The target is a bacterial DUF503 domain-containing protein.

Target sequence: MFIYCLEIHLALPCFSLKEKRGIVKSITGRARNRFNVSCAEVARQDNPRVAVLGFVTISPDKGLARTALERVEDWIYEEWPDVEITGEDISLV

Starting nanobody, numbered sequentially along the chain: QVQLVESGGGLVQAGGSLRLSCAASGSVTGLVDMGWYRQAPGKQRELVAAIQRKGTTSYADSVKGRFTISRDNAKNTVYLQMNSLKPGDTAVYYCNLITFENRQFKDYWGQGTQVTVSS

The predicted pose of the binder on its target:
């Protein structure tokens, strides 16, 4: 079995922590419903202008695990055009 | 390393205007966001205005229509034009720069400039 992690770094169009929490909950909540992932905000919780999100998935196939996380990244890019992906890393856990 | 130098603060009567400047020295790489925060005595620091790398601007509700943030990319300088100033705008104003470097967000802060609005 293989466990892959996506760490994704976002610049947000938010002005308050309340607005940020709304966007982050929308991304993470919808991701859990659409993809086979567990996810959370993992850093910078006290800054409304940026977020660091983590996504993990488990698969018997390395290629499928990695591809699933690439689809999460592409989905964020497509669905939140006002959010900028500043960096990302997909790694085997 | 990046250093931020603020200027343009001072004492002004209510209804007046000030223009704050914040110049970034050194090599700025991975720019994400520049902004202005303020902190009044006994209050928490609050975000006032921000401008993203792409040029998107945002403002606190309390300053919308009165304050304008802008950036001169050639000089790595951000400005805050403050019009129709009120005593409630009295605070130390801090410049902030966010970069993405070495796979991490990094924050830079200025020393602050005092803005005092008398009634």
């Amino acid at each position: 079995m293989f466990i892959y992690c996506l760490e994704i770094h976002l610049a947000l169009p938010c002005f308050s922590l309340k607005e940020k929490r709304g966007i982050v909950k929308s991304i993470t909540g919808r991701a859990r419903n659409r993809f086979n992932v567990s996810c959370a905000e993992v850093a910078r919780q006290d800054n409304p202008r940026v977020a660091v999100l983590g996504f993990v998935t488990i698969s018997p196939d390395k290629g499928l695990a990695r591809t699933a996380l690439e689809r999460v990244e592409d989905w964020i890019y497509e669905e939140w055009p006002d959010v900028e992906i500043t960096g990302e890393d997909i790694s085997l856990v | 390393q990046v250093q931020l130098v603020e200027s343009g603060g001072g004492l002004v009567q209510a209804g007046g205007s000030l223009r704050l400047s914040c110049a970034a020295s050194g090599s700025v790489t991975g720019l994400v966001d520049m902004g202005w925060y303020r902190q009044a005595p006994g209050k928490q620091r609050e975000l006032v205005a921000a401008i993203q790398r792409k040029g998107t601007t945002s403002y606190a509700d309390s300053v919308k229509g009165r304050f304008t943030i802008s950036r001169d990319n050639a000089k790595n300088t951000v400005y805050l034009q403050m019009n129709s100033l009120k005593p409630g705008d009295t605070a130390v104003y801090y410049c902030n720069l966010i970069t993405f470097e070495n796979r991490q967000f990094k924050d830079y802060w200025g020393q602050g400039t005092q803005v005092t609005v008398s009634s």

All structures and effects on binding described here are computed predictions, and none has been checked by experiment.

Round 1 makes the substitution F100L in CDR3 of the binder, where F100 rests against the target's strand residues H9, T86 and G87. The resulting nanobody is predicted to bind more tightly than the starting design and becomes the current lead. L100 keeps the packing on H9 and T86 and gives up G87. This patch apparently does not require an aromatic ring, and a smaller hydrophobic side chain may settle onto it more easily.

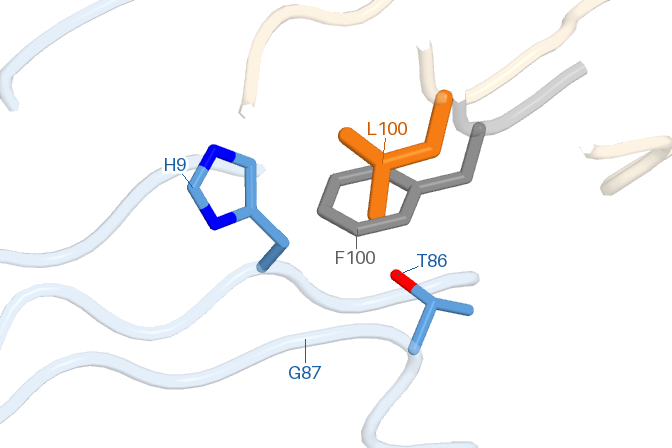
F100L beside target H9, T86 and G87, with the old side chain in gray, the new one in orange and the target's residues in blue. The close-ups each come from a single predicted structure, whose polar contacts are dashed; the text goes by what most predictions agree on, which may be fewer bonds.

Round 2 tries L100I, replacing the leucine that lies on target H9 and T86. Compared with the current lead, the variant's modeled binding is judged far worse, and leucine stays. I100 packs only on H9, and elsewhere binder S58 loses contact with target F15. The two isomers are equally large and similarly hydrophobic, so shape is the likely cause. Isoleucine branches at the β-carbon, next to the backbone, whereas leucine and phenylalanine both branch farther out.

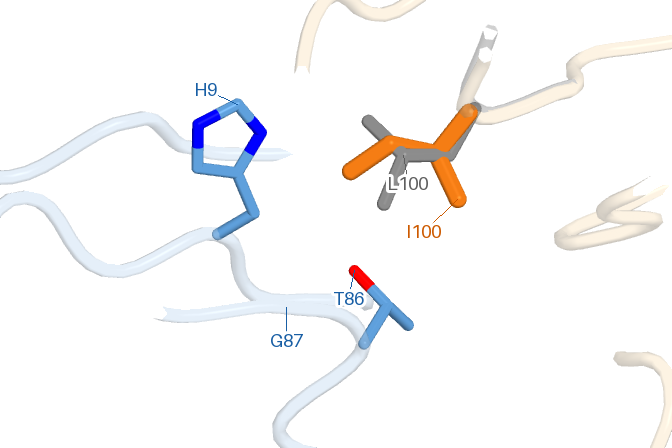
L100I with target H9, T86 and G87.

Round 3 introduces Y59L in CDR2, where the tyrosine only grazes F15 in a target loop. The prediction for binding is essentially no change, and the current lead is kept. L59 is just as marginal a neighbor of F15, while binder I98 no longer packs on target R49. A side chain so little involved in the interface probably has little to lose by giving up its ring.

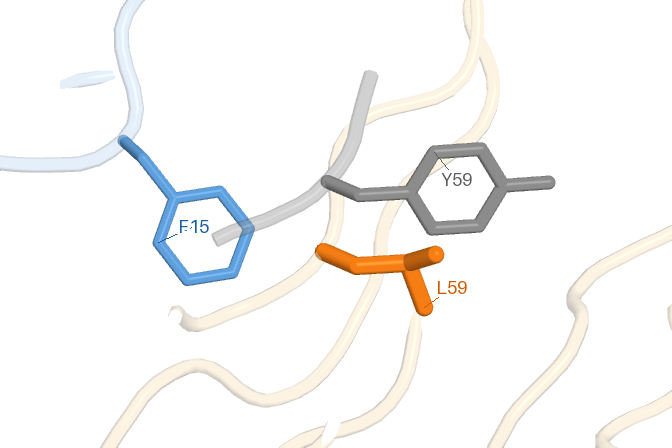
Y59L with target F15.

Round 4 tests Q52M in CDR2. The glutamine lies near target A11, L12, P13, R49, D82 and E84 but makes only glancing contact with them. In the model, the variant looks like a better binder than the current lead, and it is carried forward. M52 packs on A11, L12 and P13, where a target strand runs into a loop, although the binder loses the packing of S58 on target F15 and of I98 on target R49. The stretch from A11 to P13 has nonpolar side chains, which plausibly suit a flexible, hydrophobic methionine better than a polar amide.

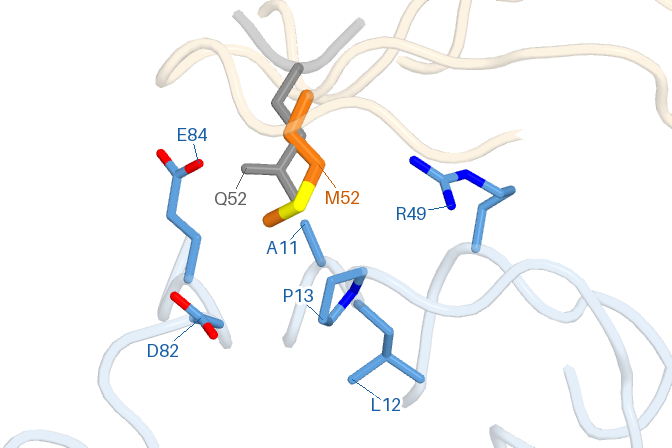
Q52M with target A11, L12, P13, R49, D82 and E84.

Round 5 combines D33K+I51L. In CDR1, D33 packs against target R49 and forms a salt bridge with it, while I51 in CDR2 just brushes the same arginine. The pair gives a nanobody expected to bind far more loosely than the current lead, and neither substitution is kept. No reliable bound structure emerges, so new contacts cannot be assigned. Replacing a salt bridge with like charges facing each other is the most obvious explanation, but a contribution from I51L cannot be excluded.

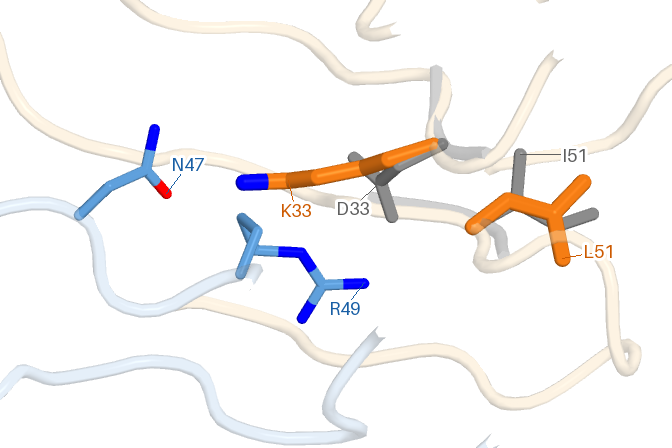
D33K+I51L laid onto the earlier design's pose, with target N47 and R49.

Round 6 makes R53K in CDR2, where the arginine forms a salt bridge with E84 on a target strand. Predicted binding is judged about equivalent to that of the current lead, which stays in place. K53 scarcely reaches E84, and the neighboring binder residue K54 loses a hydrogen bond to the backbone of target P81. These losses have no evident cost, perhaps because lysine preserves a positive charge near the acidic residue.

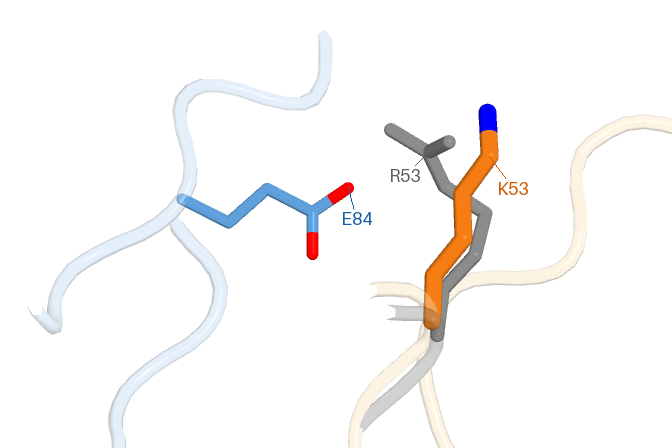
R53K with target E84.

Round 7 tries D107G in CDR3, replacing an aspartate that makes a salt bridge with R44 in a target loop. The computed effect on binding is a large loss, and the aspartate is retained. The variant cannot be placed on the target with confidence. Glycine removes the charge that pairs with R44 and also allows more backbone motion, and either effect could undermine the way CDR3 meets the target.

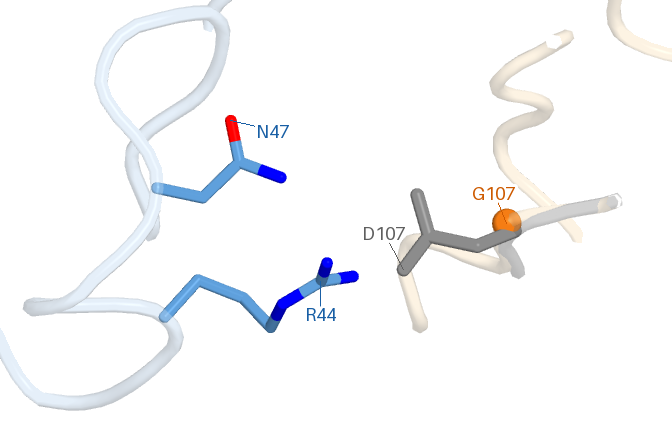
D107G laid onto the earlier design's pose, with target R44 and N47.

Round 8 pairs V32M+M52L. V32 in CDR1 sits against target T86, and M52 covers target A11, L12 and P13. This variant looks like a much worse binder than the current lead in the prediction, and it is set aside. Modeling yields no dependable complex. Methionine may be too long for the space that valine fills, or the shorter, branched leucine may fail to follow the surface that M52 covers. Neither substitution is tested alone, so the loss cannot be assigned, but keeping both positions hydrophobic is evidently not enough.

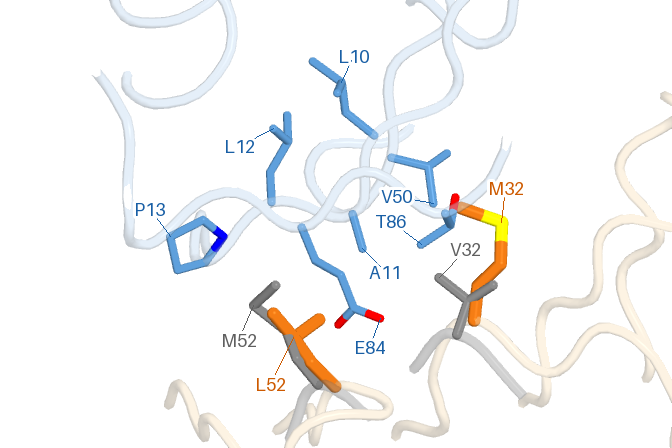
V32M+M52L with target L10, A11, L12, P13, V50, E84 and T86.

Round 9 introduces R103G in CDR3. The arginine packs on target D89 and forms a salt bridge with it, and its backbone makes a hydrogen bond to target H9. The resulting nanobody is predicted to be a far looser binder than the current lead, so the arginine remains. G103 preserves the backbone bond to H9 but has no side chain to offer D89. That bond alone appears insufficient, which points to the charged side chain as the important part, although the flexibility of glycine may add to the loss.

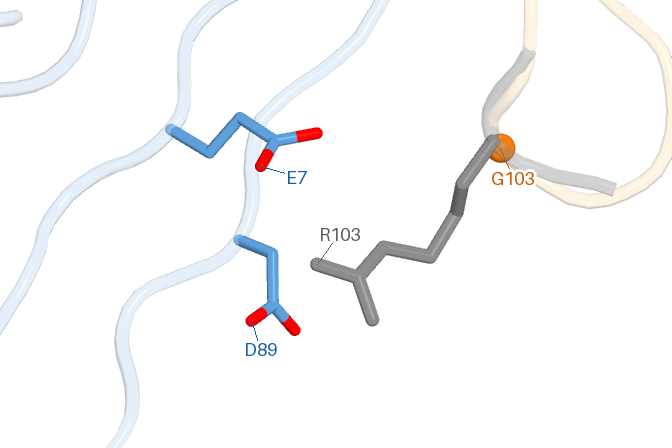
R103G with target E7 and D89.

Round 10 tests Y59T+D107E, changing the CDR2 tyrosine that skims target F15 and the CDR3 aspartate that pairs with target R44. The variant's modeled binding is judged better, and it becomes the current lead with both substitutions. E107 maintains the salt bridge to R44 and adds a hydrogen bond to target N47, while T59 remains at the fringe of F15. Elsewhere, binder I98 regains its packing on target R49, and binder F105 stops packing on R44. The extra methylene of glutamate plausibly lets its carboxylate reach both loop residues, but this round does not separate that effect from the effect of Y59T.

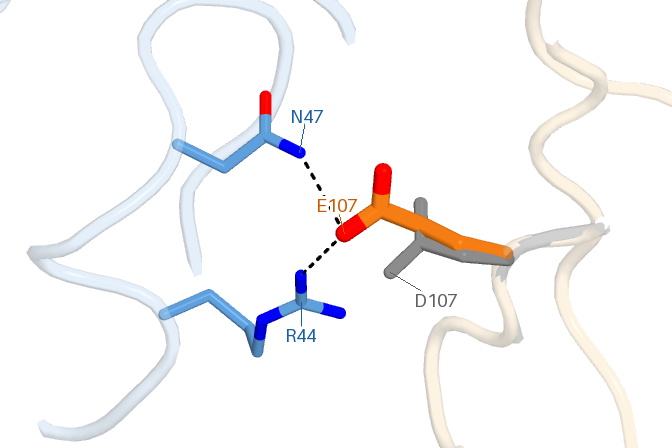
D107E with target R44 and N47.

Round 11 combines K54R+T59S in CDR2. K54 packs on target E84 and hydrogen-bonds to it through the binder's backbone, whereas T59 has only a faint contact with target F15. The predicted effect on binding is about neutral, and the current lead is unchanged. R54 still packs on E84, and in place of the earlier backbone bond it makes a salt bridge with E84 and a hydrogen bond to the backbone of target P81. S59 stays peripheral, and binder F105 again packs on target R44. The new polar contacts may simply offset the old one, since salt bridges exposed to water often yield little net benefit.

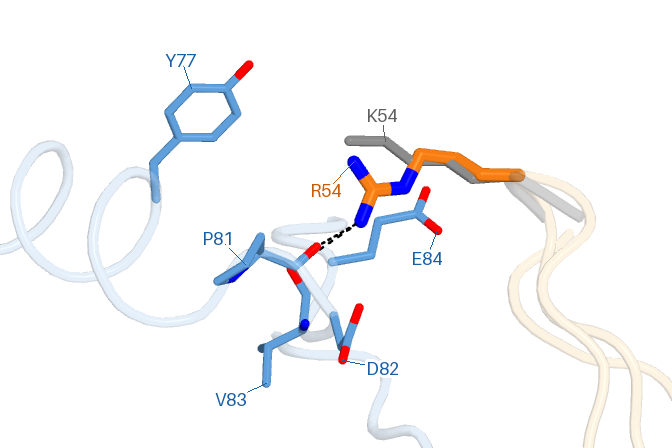
K54R with target Y77, P81, D82, V83 and E84.

Round 12 makes V28I+R53K. V28 in CDR1 has no persistent contact with the target, and R53 now packs on target E84 as well as forming a salt bridge with it. By prediction, the variant looks neither better nor worse than the current lead, and it is not adopted. I28 likewise finds no steady partner, and K53 only grazes E84. The result agrees with round 6 and suggests that the close pairing of arginine with E84 is dispensable.

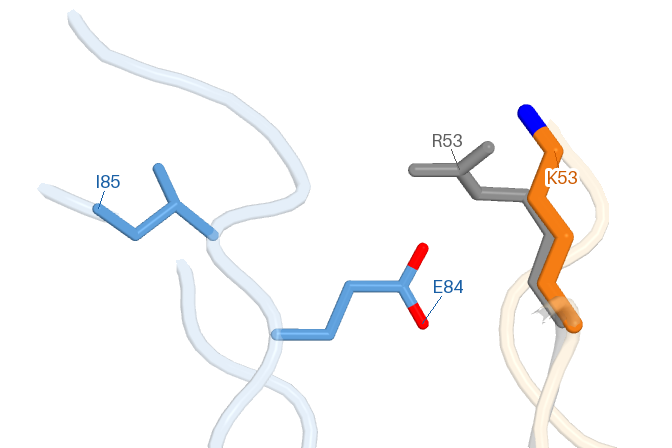
R53K with target E84 and I85.

Round 13 tries T59Y+L100I, restoring tyrosine at the position that brushes target F15 and replacing the leucine on target H9 and T86. The pair is expected to bind much less tightly than the current lead and is dropped. Y59 remains marginal, and I100 here packs on both H9 and T86, so the contacts do not explain the decline. Because L100I alone causes a large predicted loss in round 2, it is the likelier culprit. Its β-branch may strain the CDR3 loop even when the same target residues are within reach.

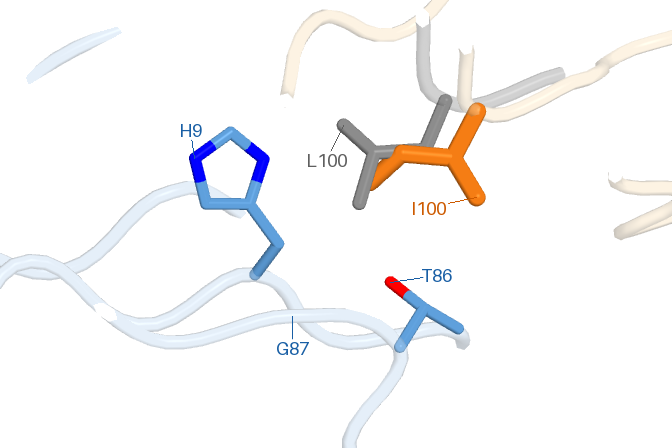
L100I with target H9, T86 and G87.

Round 14 tests R53K by itself on the current lead, where R53 packs against target E84 and pairs with its charge. Computed binding is judged about the same, and the arginine stays. K53 again makes only slight contact with E84, while binder M52 now packs on that residue. With V28I absent, this supports the reading that either basic side chain serves at position 53.

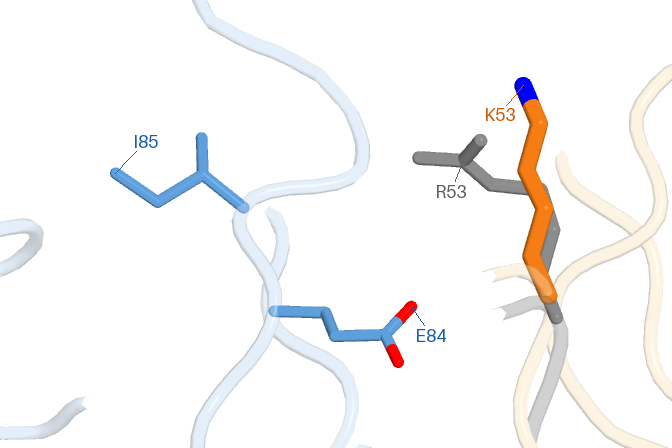
R53K with target E84 and I85.

Round 15 introduces I51P in CDR2, where the isoleucine lies at the edge of target R49. The prediction for binding is a loss, and the isoleucine is kept. P51 gains a backbone hydrogen bond to R49, but its neighbors are disturbed. Binder M52 leaves target A11 and L12 and picks up C14, and binder R53 no longer packs on target E84. Proline restricts the backbone and probably reshapes CDR2, so a residue with little direct contact can still matter by positioning the next one.

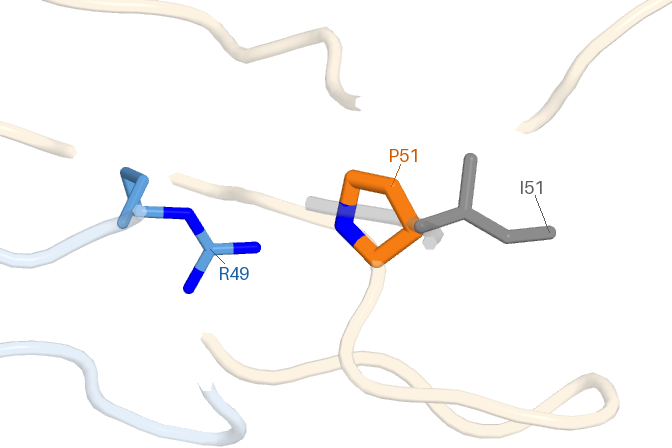
I51P with target R49.

Round 16 pairs R103T+F105R in CDR3. In the current lead, R103 forms salt bridges with target E7 and D89, packs on D89 and bonds through its backbone to H9. F105 packs on target H9, V50 and V52, with a backbone hydrogen bond to R44. The variant looks like a far worse binder in the model, and the current lead stands. No trustworthy binding pose is found. Threonine cannot supply the charge that E7 and D89 accept, and the new arginine would bring a charge onto a largely nonpolar patch close to target R44. Either substitution could account for the result.

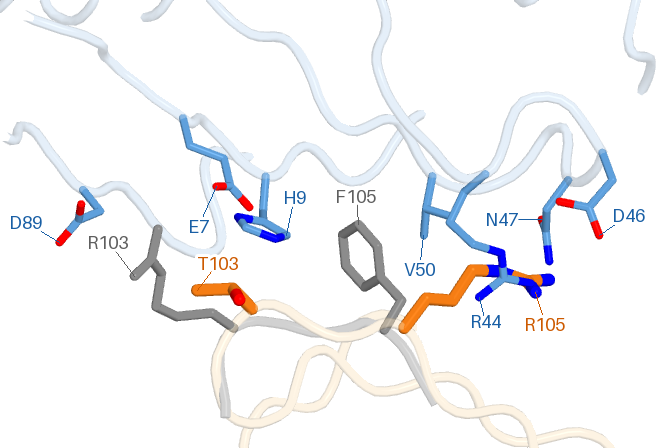
R103T+F105R laid onto the earlier design's pose, with target E7, H9, R44, D46, N47, V50 and D89.

Round 17 makes F105A, shortening the CDR3 side chain that lies across target H9, V50 and V52 and whose backbone bonds to R44. The resulting nanobody is predicted to bind far more weakly than the current lead, and phenylalanine is retained. Its position on the target cannot be modeled reliably. Alanine adds no charge and could in principle keep the backbone bond, so the missing ring is the likely cause. F105 appears to be a hydrophobic anchor on these strands.

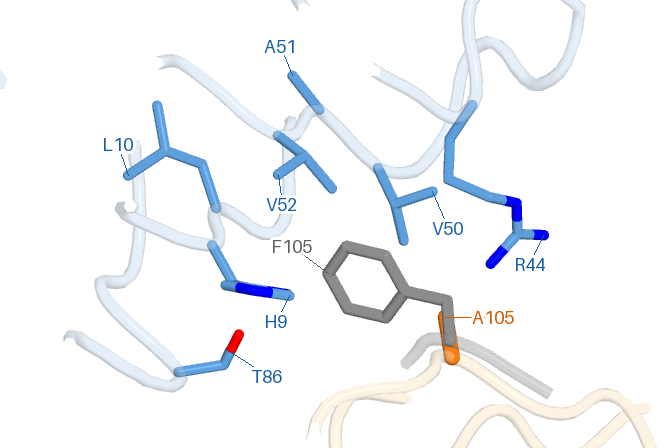
F105A with target H9, L10, R44, V50, A51, V52 and T86.

The best design overall is the lead from round 10, which carries Q52M+Y59T+F100L+D107E. It is predicted to bind far better than the starting nanobody, and its interface is modeled with confidence.

Final sequence: QVQLVESGGGLVQAGGSLRLSCAASGSVTGLVDMGWYRQAPGKQRELVAAIMRKGTTSTADSVKGRFTISRDNAKNTVYLQMNSLKPGDTAVYYCNLITLENRQFKEYWGQGTQVTVSS

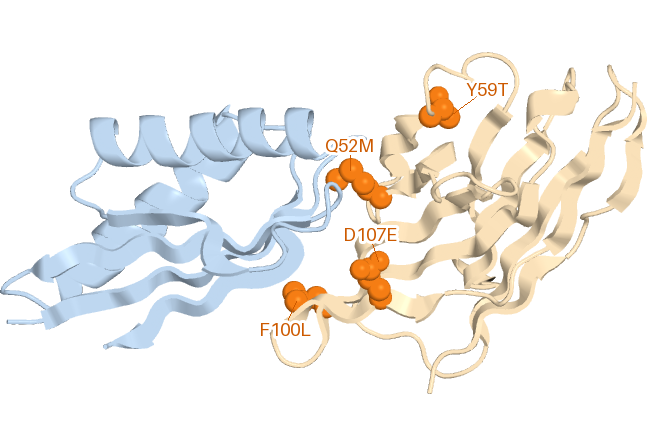
The whole final complex, with the target in pale blue, the binder in pale orange and the side chains that differ from the start as orange spheres.

Against this target, the predictions favor hydrophobic side chains of particular shapes, flanked by complementary charges. CDR3 carries much of the interface, with an aromatic ring at binder position 105 over target H9, V50 and V52, and leucine at 100 on H9 and T86. Around these, the models favor arginine at 103 for target E7 and D89, and an acid at 107 for R44, with glutamate also reaching N47. In CDR2, methionine at 52 suits the nonpolar stretch from target A11 to P13. Binder D33 opposite target R49 and V32 on T86 are best preserved, although each was changed only alongside another substitution. Binder L47, A50, S58, A60 and I98 add packing around target F15, R49 and V50, but their importance is untested.

The predictions leave more freedom at binder positions 53 and 54, where lysine or arginine can face target E84, and at the peripheral positions 28 and 59. They disfavor isoleucine at 100, proline at 51, glycine at 103 or 107 and alanine at 105. On the less direct evidence of paired substitutions, they also argue against a positive charge at 33 or 105 and against combining methionine at 32 with leucine at 52.